Interviewer: The target is the Caenorhabditis elegans small ribosomal subunit protein eS12: MSDAGGDVQVAPAAVAQGPMDKEGALRAVLRAAHHADGLAKGLHETCKALDKREAHFCVLAENCDEPQYVKLVETLCAEHQIPLIKVADKKIIGEYCGLCKYDKEGKARKVVGCSSAVVTNWGNEEQGRAILTDYFASKN

The starting binder is a nanobody, numbered sequentially along its chain: QLQLVESGGGLVQAGGSMRLSCAASGSISNYVMGWHRQAPGKQRELVAAIYKTVTVYDDSVKGRFTISRDNTKNTVYLQMNSLKVEDTAVYYCARIEYGGGDIYYWGQGTQVTVSS

Structure prediction before any mutation:
Amino acid sequence: MSDAGGDVQVAPAAVAQGPMDKEGALRAVLRAAHHADGLAKGLHETCKALDKREAHFCVLAENCDEPQYVKLVETLCAEHQIPLIKVADKKIIGEYCGLCKYDKEGKARKVVGCSSAVVTNWGNEEQGRAILTDYFASKN
Amino acid sequence: QLQLVESGGGLVQAGGSMRLSCAASGSISNYVMGWHRQAPGKQRELVAAIYKTVTVYDDSVKGRFTISRDNTKNTVYLQMNSLKVEDTAVYYCARIEYGGGDIYYWGQGTQVTVSS
Repeated sequence: MSDAGGDVQVAPAAVAQGPMDKEGALRAVLRAAHHADGLAKGLHETCKALDKREAHFCVLAENCDEPQYVKLVETLCAEHQIPLIKVADKKIIGEYCGLCKYDKEGKARKVVGCSSAVVTNWGNEEQGRAILTDYFASKN
Repeated sequence: QLQLVESGGGLVQAGGSMRLSCAASGSISNYVMGWHRQAPGKQRELVAAIYKTVTVYDDSVKGRFTISRDNTKNTVYLQMNSLKVEDTAVYYCARIEYGGGDIYYWGQGTQVTVSS
């Protein structure tokens, strides 16, 4: 177990936030996958990861301007039996995948329309993974 | 730098057929390729896309248009049958490059005009 360099967040002493919901689980899993270098981001990388059969699940945005590109991803997921989870806004995916410049200057160009992403490595997010796995199992 | 060159457009009567070609200066085999179109006064819209053997179509062209490709010639095709006046547009070939977004390499476009 090598040390992971870098700062850690101090665990909050006080927080009883509500239970982790599906979207919170997704945020946590995408963050962990990003840090584990296990995140394919956007249409091109998504299609490659699905084709290589490296995907554990795929995230799609419901508000894509070109819905047929999202439909292409849906078709690939169905062919490879890869679970899907949808979110309302592509900026959610972009932020969770680190495509959104957390620009303190407010200069982010519309940063981020990330219409799809694929997790290829779950990383170290056990609670979020469990929640998403239950969600995918319930979808038949 | 990738270049995409469309050809095959022109004037056609409604009900007719036309085949567009998009020649790429580089590989297309592992990329999502698409045909888009832009009618006068409208936004550019996706018509069809292909990745490997998977194809998708806008509902307005499904059953009438077929996208295909030849990886050995780095060429994408759009076969357009049963053309309607509403199909009149400049047709653009695109290759999807980057994650998150709508980062496309675009061709110059080829005009398709469907007369009644």

Where do they meet?

Designer: Mainly on two target helices, one carrying L43, H44, C47 and D51, the other running through Q68, Y69, L72 and L76. All three binder CDRs and part of the framework take part. Every structure and binding effect here comes from prediction, not laboratory measurement.

Interviewer: Would the A49→L + V54→F + Y104→W mutant outcompete the starting binder?

Designer: Plausibly not; the predictions look evenly matched. The larger F54 reaches target E79, but positions 49 and 104 let go of target Y69, as does the hydrogen bond from binder H36. Gains and losses may cancel. The starting binder remains the parent sequence, the best so far, on which each mutant is built.

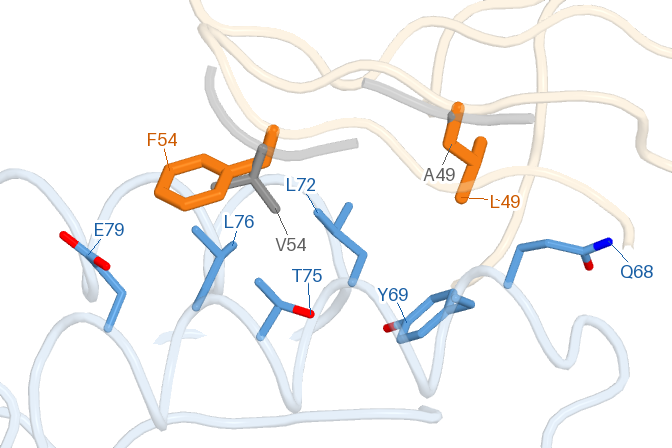
V54→F and A49→L near target Q68, Y69, L76 and E79, with old side chains gray, new ones orange and target residues blue. Throughout, dashed lines are the polar contacts of just the one model drawn; a bond that most other predictions lack is treated as absent in the text.

Interviewer: Would it bind better or worse after G99→W?

Designer: Neither; predicted binding is similar. The tryptophan only grazes target E45 and L99, so it probably buries little surface, although binder Y98 gains packing nearby. It is not kept.

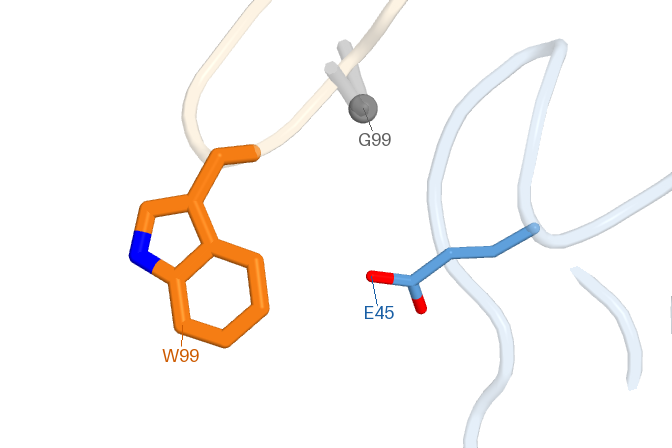
G99→W near target E45, with the old binder laid onto the new pose.

Interviewer: Where does V56→A + I96→L + Y98→E stand relative to the parent sequence?

Designer: Ahead in predicted binding, so all three carry forward. A56 still rests on target Q68, K71 and L72, and L96 on target L43 and Y69. E98 lies against target H44 and forms a salt bridge with target K48, while binder D58 gains a hydrogen bond to target Q68. No single substitution can take the credit.

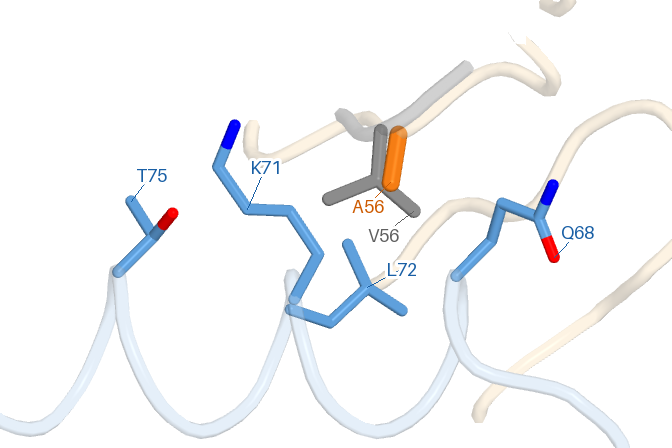
V56→A beside target Q68, K71, L72 and T75.

Interviewer: Could I50→V + E98→N + G99→S boost binding?

Designer: No, it is expected to reduce binding and is dropped. Neutral N98 trades the salt bridge for hydrogen bonds to the backbone of target K41 and G42. Position 99 loses its backbone hydrogen bond to target E45, and V50 no longer brushes target L72.

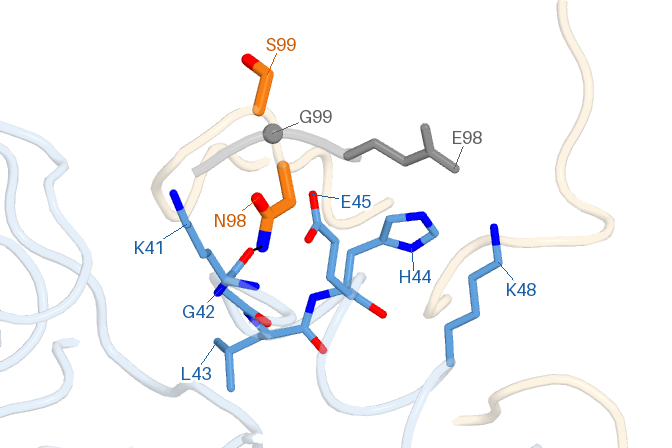
E98→N and G99→S near target K41, G42, H44, E45 and K48.

Interviewer: Does the nanobody bind better with E98→T?

Designer: No, about the same in the prediction, so E98 stays. Threonine leans on target E45 instead of H44 and gives up the pairing with target K48, suggesting that salt bridge is dispensable.

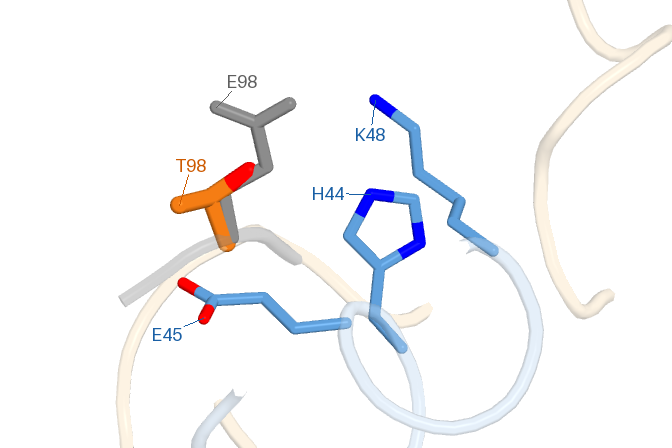
E98→T near target H44, E45 and K48.

Interviewer: Would G34→I + A49→F + D102→M outcompete the parent sequence?

Designer: No, it is predicted to lose and is set aside. Binder D102 hydrogen-bonds to the backbone of target L43 and S115 and to that serine's side chain, which methionine cannot mimic. The pose shifts: M102 lands on target E66 and Y69, F49 moves from target Y69 to L72 and T75, and I34 finds no lasting contact. Added bulk and lost polar anchoring could both contribute.

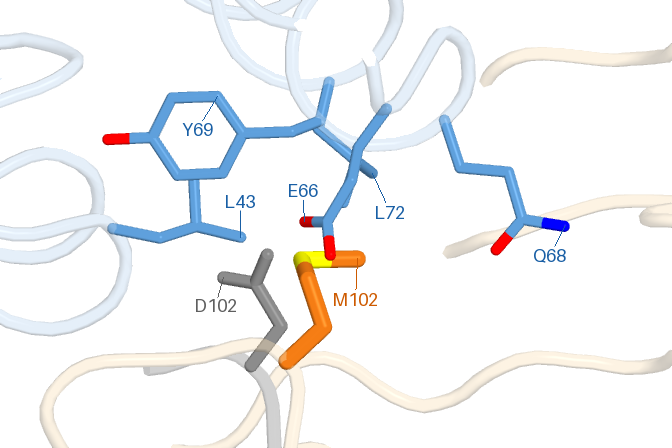
D102→M near target L43, E66 and Y69, with the old binder laid onto the new pose.

Interviewer: Would binding be better or worse after V32→I?

Designer: Better, as modelled, and I32 joins the parent sequence. It keeps valine's contacts with target C47 and Y69 and also reaches target L43, so the extra carbon probably fills a hydrophobic gap. Binder Y51 also gains a hydrogen bond to target D51.

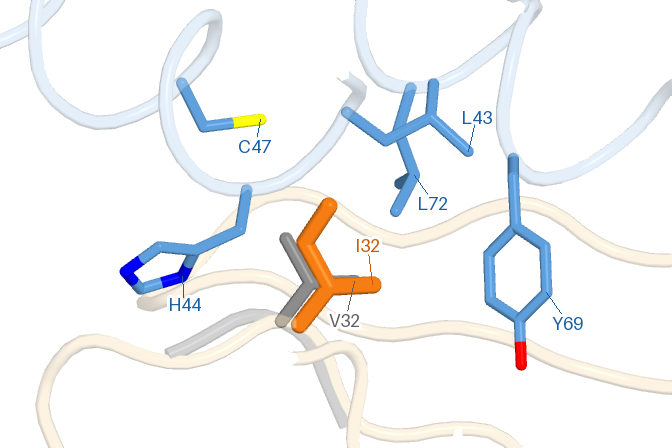
V32→I beside target L43, C47 and Y69.

Interviewer: Where does I32→Y + L96→W + E98→N stand?

Designer: Far behind in predicted binding, so it is discarded. No reliable pose emerges, leaving no new contacts to read. Binder I32 and L96 both sit against target L43 and Y69, and two large rings may overcrowd that spot.

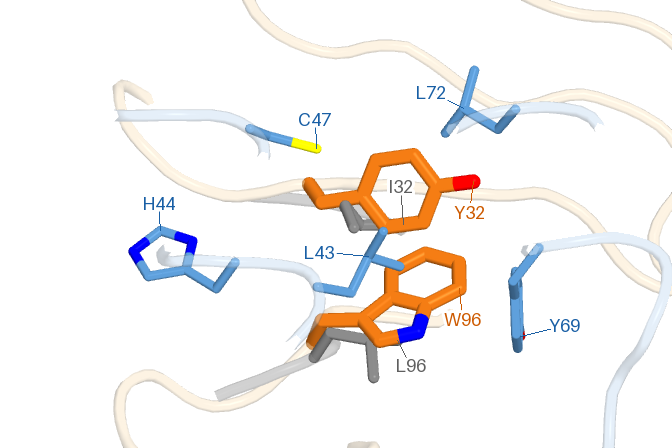
I32→Y and L96→W with target L43, C47, Y69 and L72.

Interviewer: Could N30→D + T53→R + Y104→Q strengthen binding?

Designer: Yes, a gain is predicted, and all three are kept. Q104 preserves tyrosine's packing against target Y69, and its amide adds hydrogen bonds to target E66 and Y69. D30 only skims target H44 and K48, and R53 has no stable partner. Glutamine is the tempting explanation, but this mutant does not isolate it.

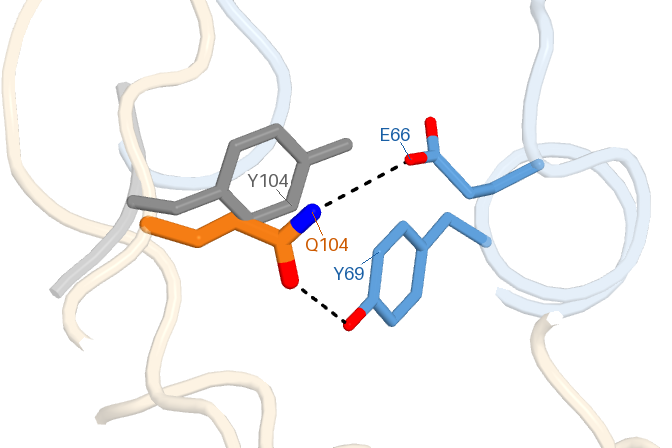
Y104→Q beside target E66 and Y69.

Interviewer: Does it bind better with M33→K + K52→N + G99→L?

Designer: No, predicted binding is far worse, so none is kept. N52 replaces a salt bridge to target D51 with a hydrogen bond, and K33 makes no lasting contact. L99 meets the target's K41 and L99, while binder D102 loses its bond to the backbone of target L43. The damage may have several sources.

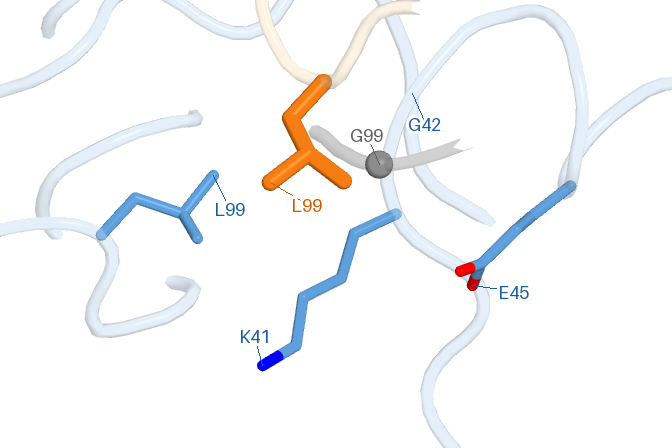
G99→L near target K41, G42, E45 and L99.

Interviewer: Would A56→T outcompete the parent sequence?

Designer: Plausibly not; they are modelled as evenly matched, and A56 stays. Threonine touches the same target residues and adds a hydrogen bond to the backbone of target Q68, but binder L46 loses its own bond to that residue, perhaps an even trade.

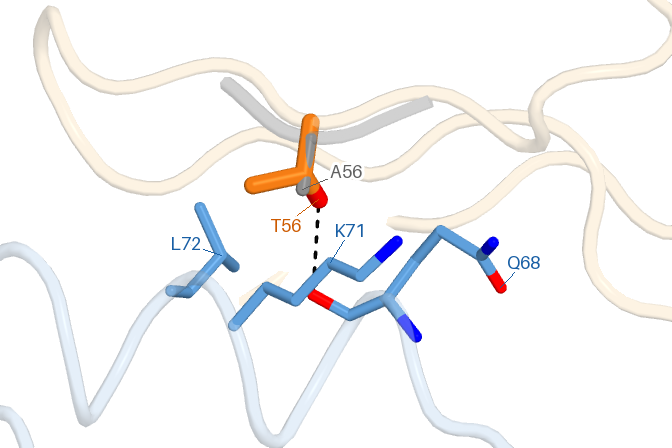
A56→T beside target Q68, K71 and L72.

Interviewer: Better or worse after I103→E?

Designer: Slightly better in the prediction, so E103 enters the parent sequence. Neither side chain touches the target consistently, and the contacts do not explain the gain.

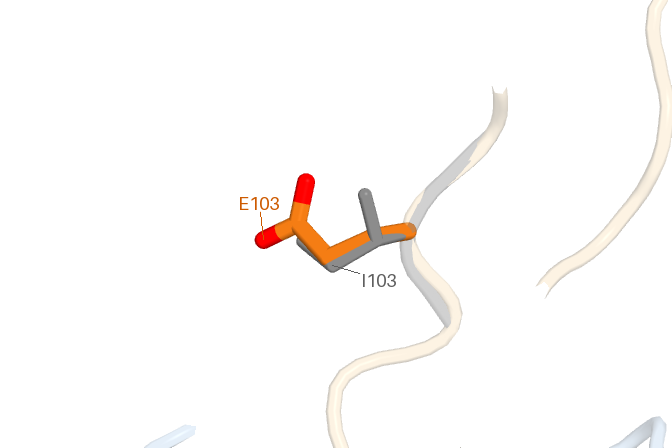
I103→E, with no target residue close enough to draw.

Interviewer: Where does V54→K stand against the parent sequence?

Designer: Level in computed binding, so V54 stays. Lysine forms a salt bridge with target E79 and still touches target T75, but leaves target L72 and L76. The charge pair may just repay the lost hydrophobic packing.

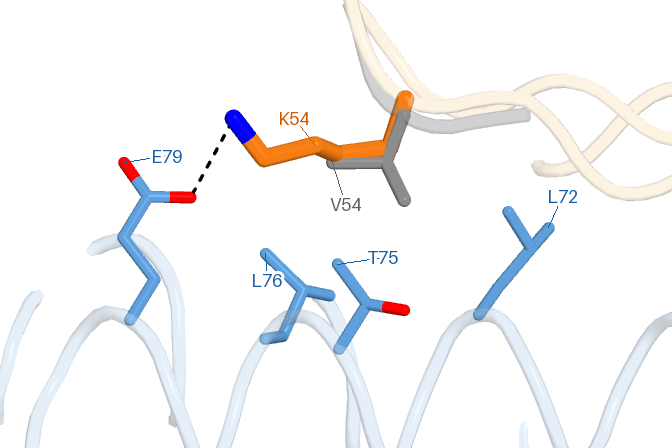
V54→K near target L72, T75, L76 and E79.

Interviewer: Could E97→L boost binding?

Designer: No, binding is expected to stay level, and E97 remains. Either residue only brushes target H44, so leucine probably has little to bury itself against.

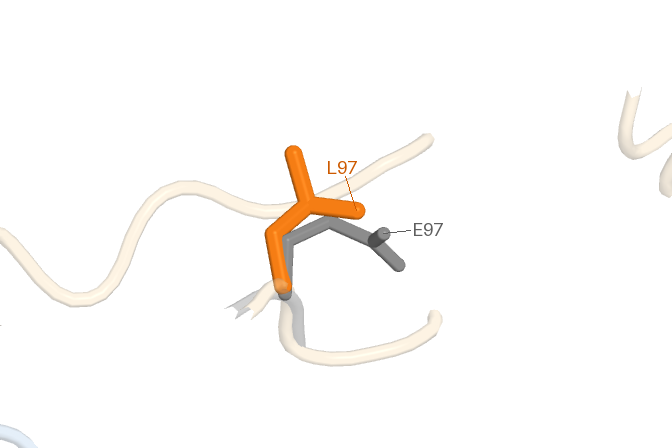
E97→L, with no target residue close enough to draw.

Interviewer: Does the nanobody bind better with Y51→W + L96→K + E98→R?

Designer: No, worse by prediction, and the parent sequence stands. W51 adds contact with target K48 and a hydrogen bond to target D51, but binder K52 loses its salt bridge there. K96 leaves target L43 and pairs with target E66, while R98 puts positive charge near target K48, a likely repulsion.

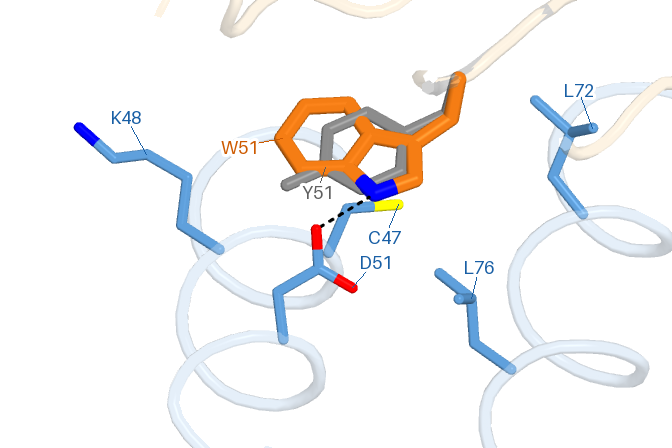
Y51→W beside target C47, K48, D51 and L76.

Interviewer: Would E98→T outcompete the parent sequence as it now stands?

Designer: Plausibly not; the predictions again look even, and E98 stays. Here glutamate simply rests against target H44, and threonine hydrogen-bonds to it instead, apparently an equivalent arrangement.

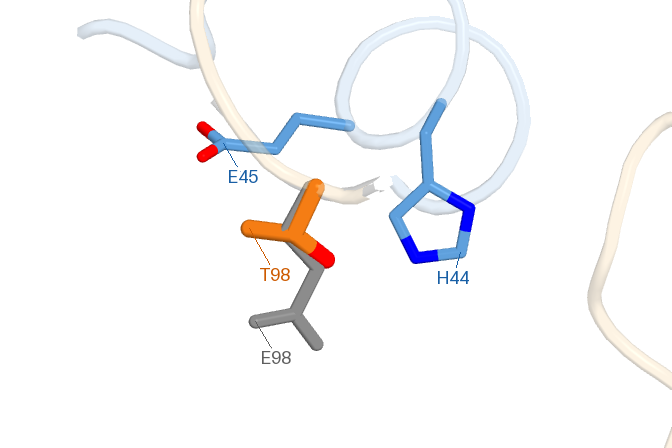
E98→T near target H44 and E45.

Interviewer: Would binding be better or worse after Y31→N + Y51→W + L96→R?

Designer: Worse, as modelled, so these are dropped. N31 retains little of tyrosine's contact with target H44, and R96 abandons target L43 for a salt bridge with target E66. W51 again reaches target K48, while binder K52 parts from target D51. This echoes the earlier W51 mutant, but neither separates the larger ring from the positive charge at 96.

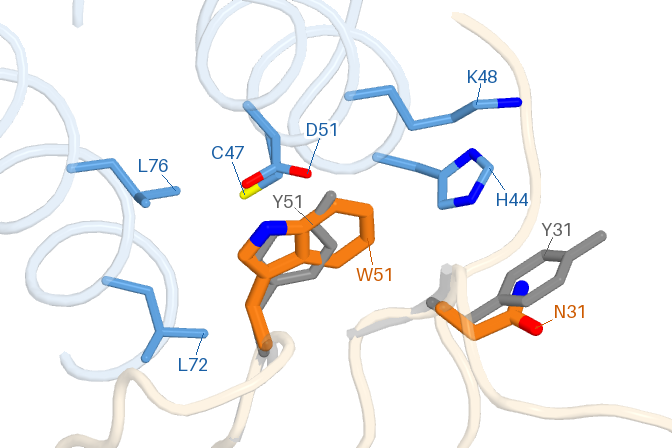
Y51→W and Y31→N near target H44, C47, K48 and D51.

Interviewer: Which design is best overall?

Designer: The one carrying N30→D + V32→I + T53→R + V56→A + I96→L + Y98→E + I103→E + Y104→Q: QLQLVESGGGLVQAGGSMRLSCAASGSISDYIMGWHRQAPGKQRELVAAIYKRVTAYDDSVKGRFTISRDNTKNTVYLQMNSLKVEDTAVYYCARLEEGGGDEQYWGQGTQVTVSS

It is predicted to bind far better than the starting nanobody, with a confidently modelled interface.

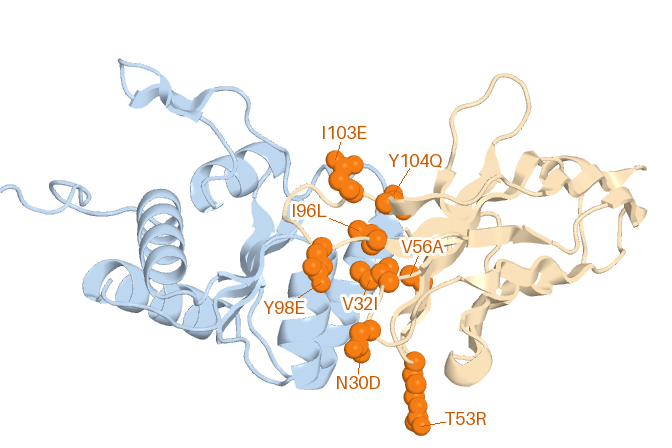
The final complex, with the target pale blue, the binder pale orange and side chains that differ from the start as orange spheres.

Interviewer: What does this target want from a binder?

Designer: The predictions favor medium aliphatic side chains at binder 32 and 96, against target L43 and Y69, with I32 the clearest single gain. Around them they favor polar partners: binder H36 and Q104 for target Y69, Q104 also for target E66, binder D58 for target Q68, binder D102 for target L43 and S115, and binder K52 for target D51. Binder Y31, L46, A49, Y51, V54 and A56 supply the surrounding packing.

There is latitude on the binder for lysine at 54, threonine at 56 or 98, and leucine at 97, though an extra salt bridge or hydrogen bond need not help. The predictions disfavor combinations that put large rings at 32 and 96, pair W51 with a positive residue at 96, or remove K52 or D102. Each of those warnings comes from several substitutions made together, so the blame on any one position remains an inference.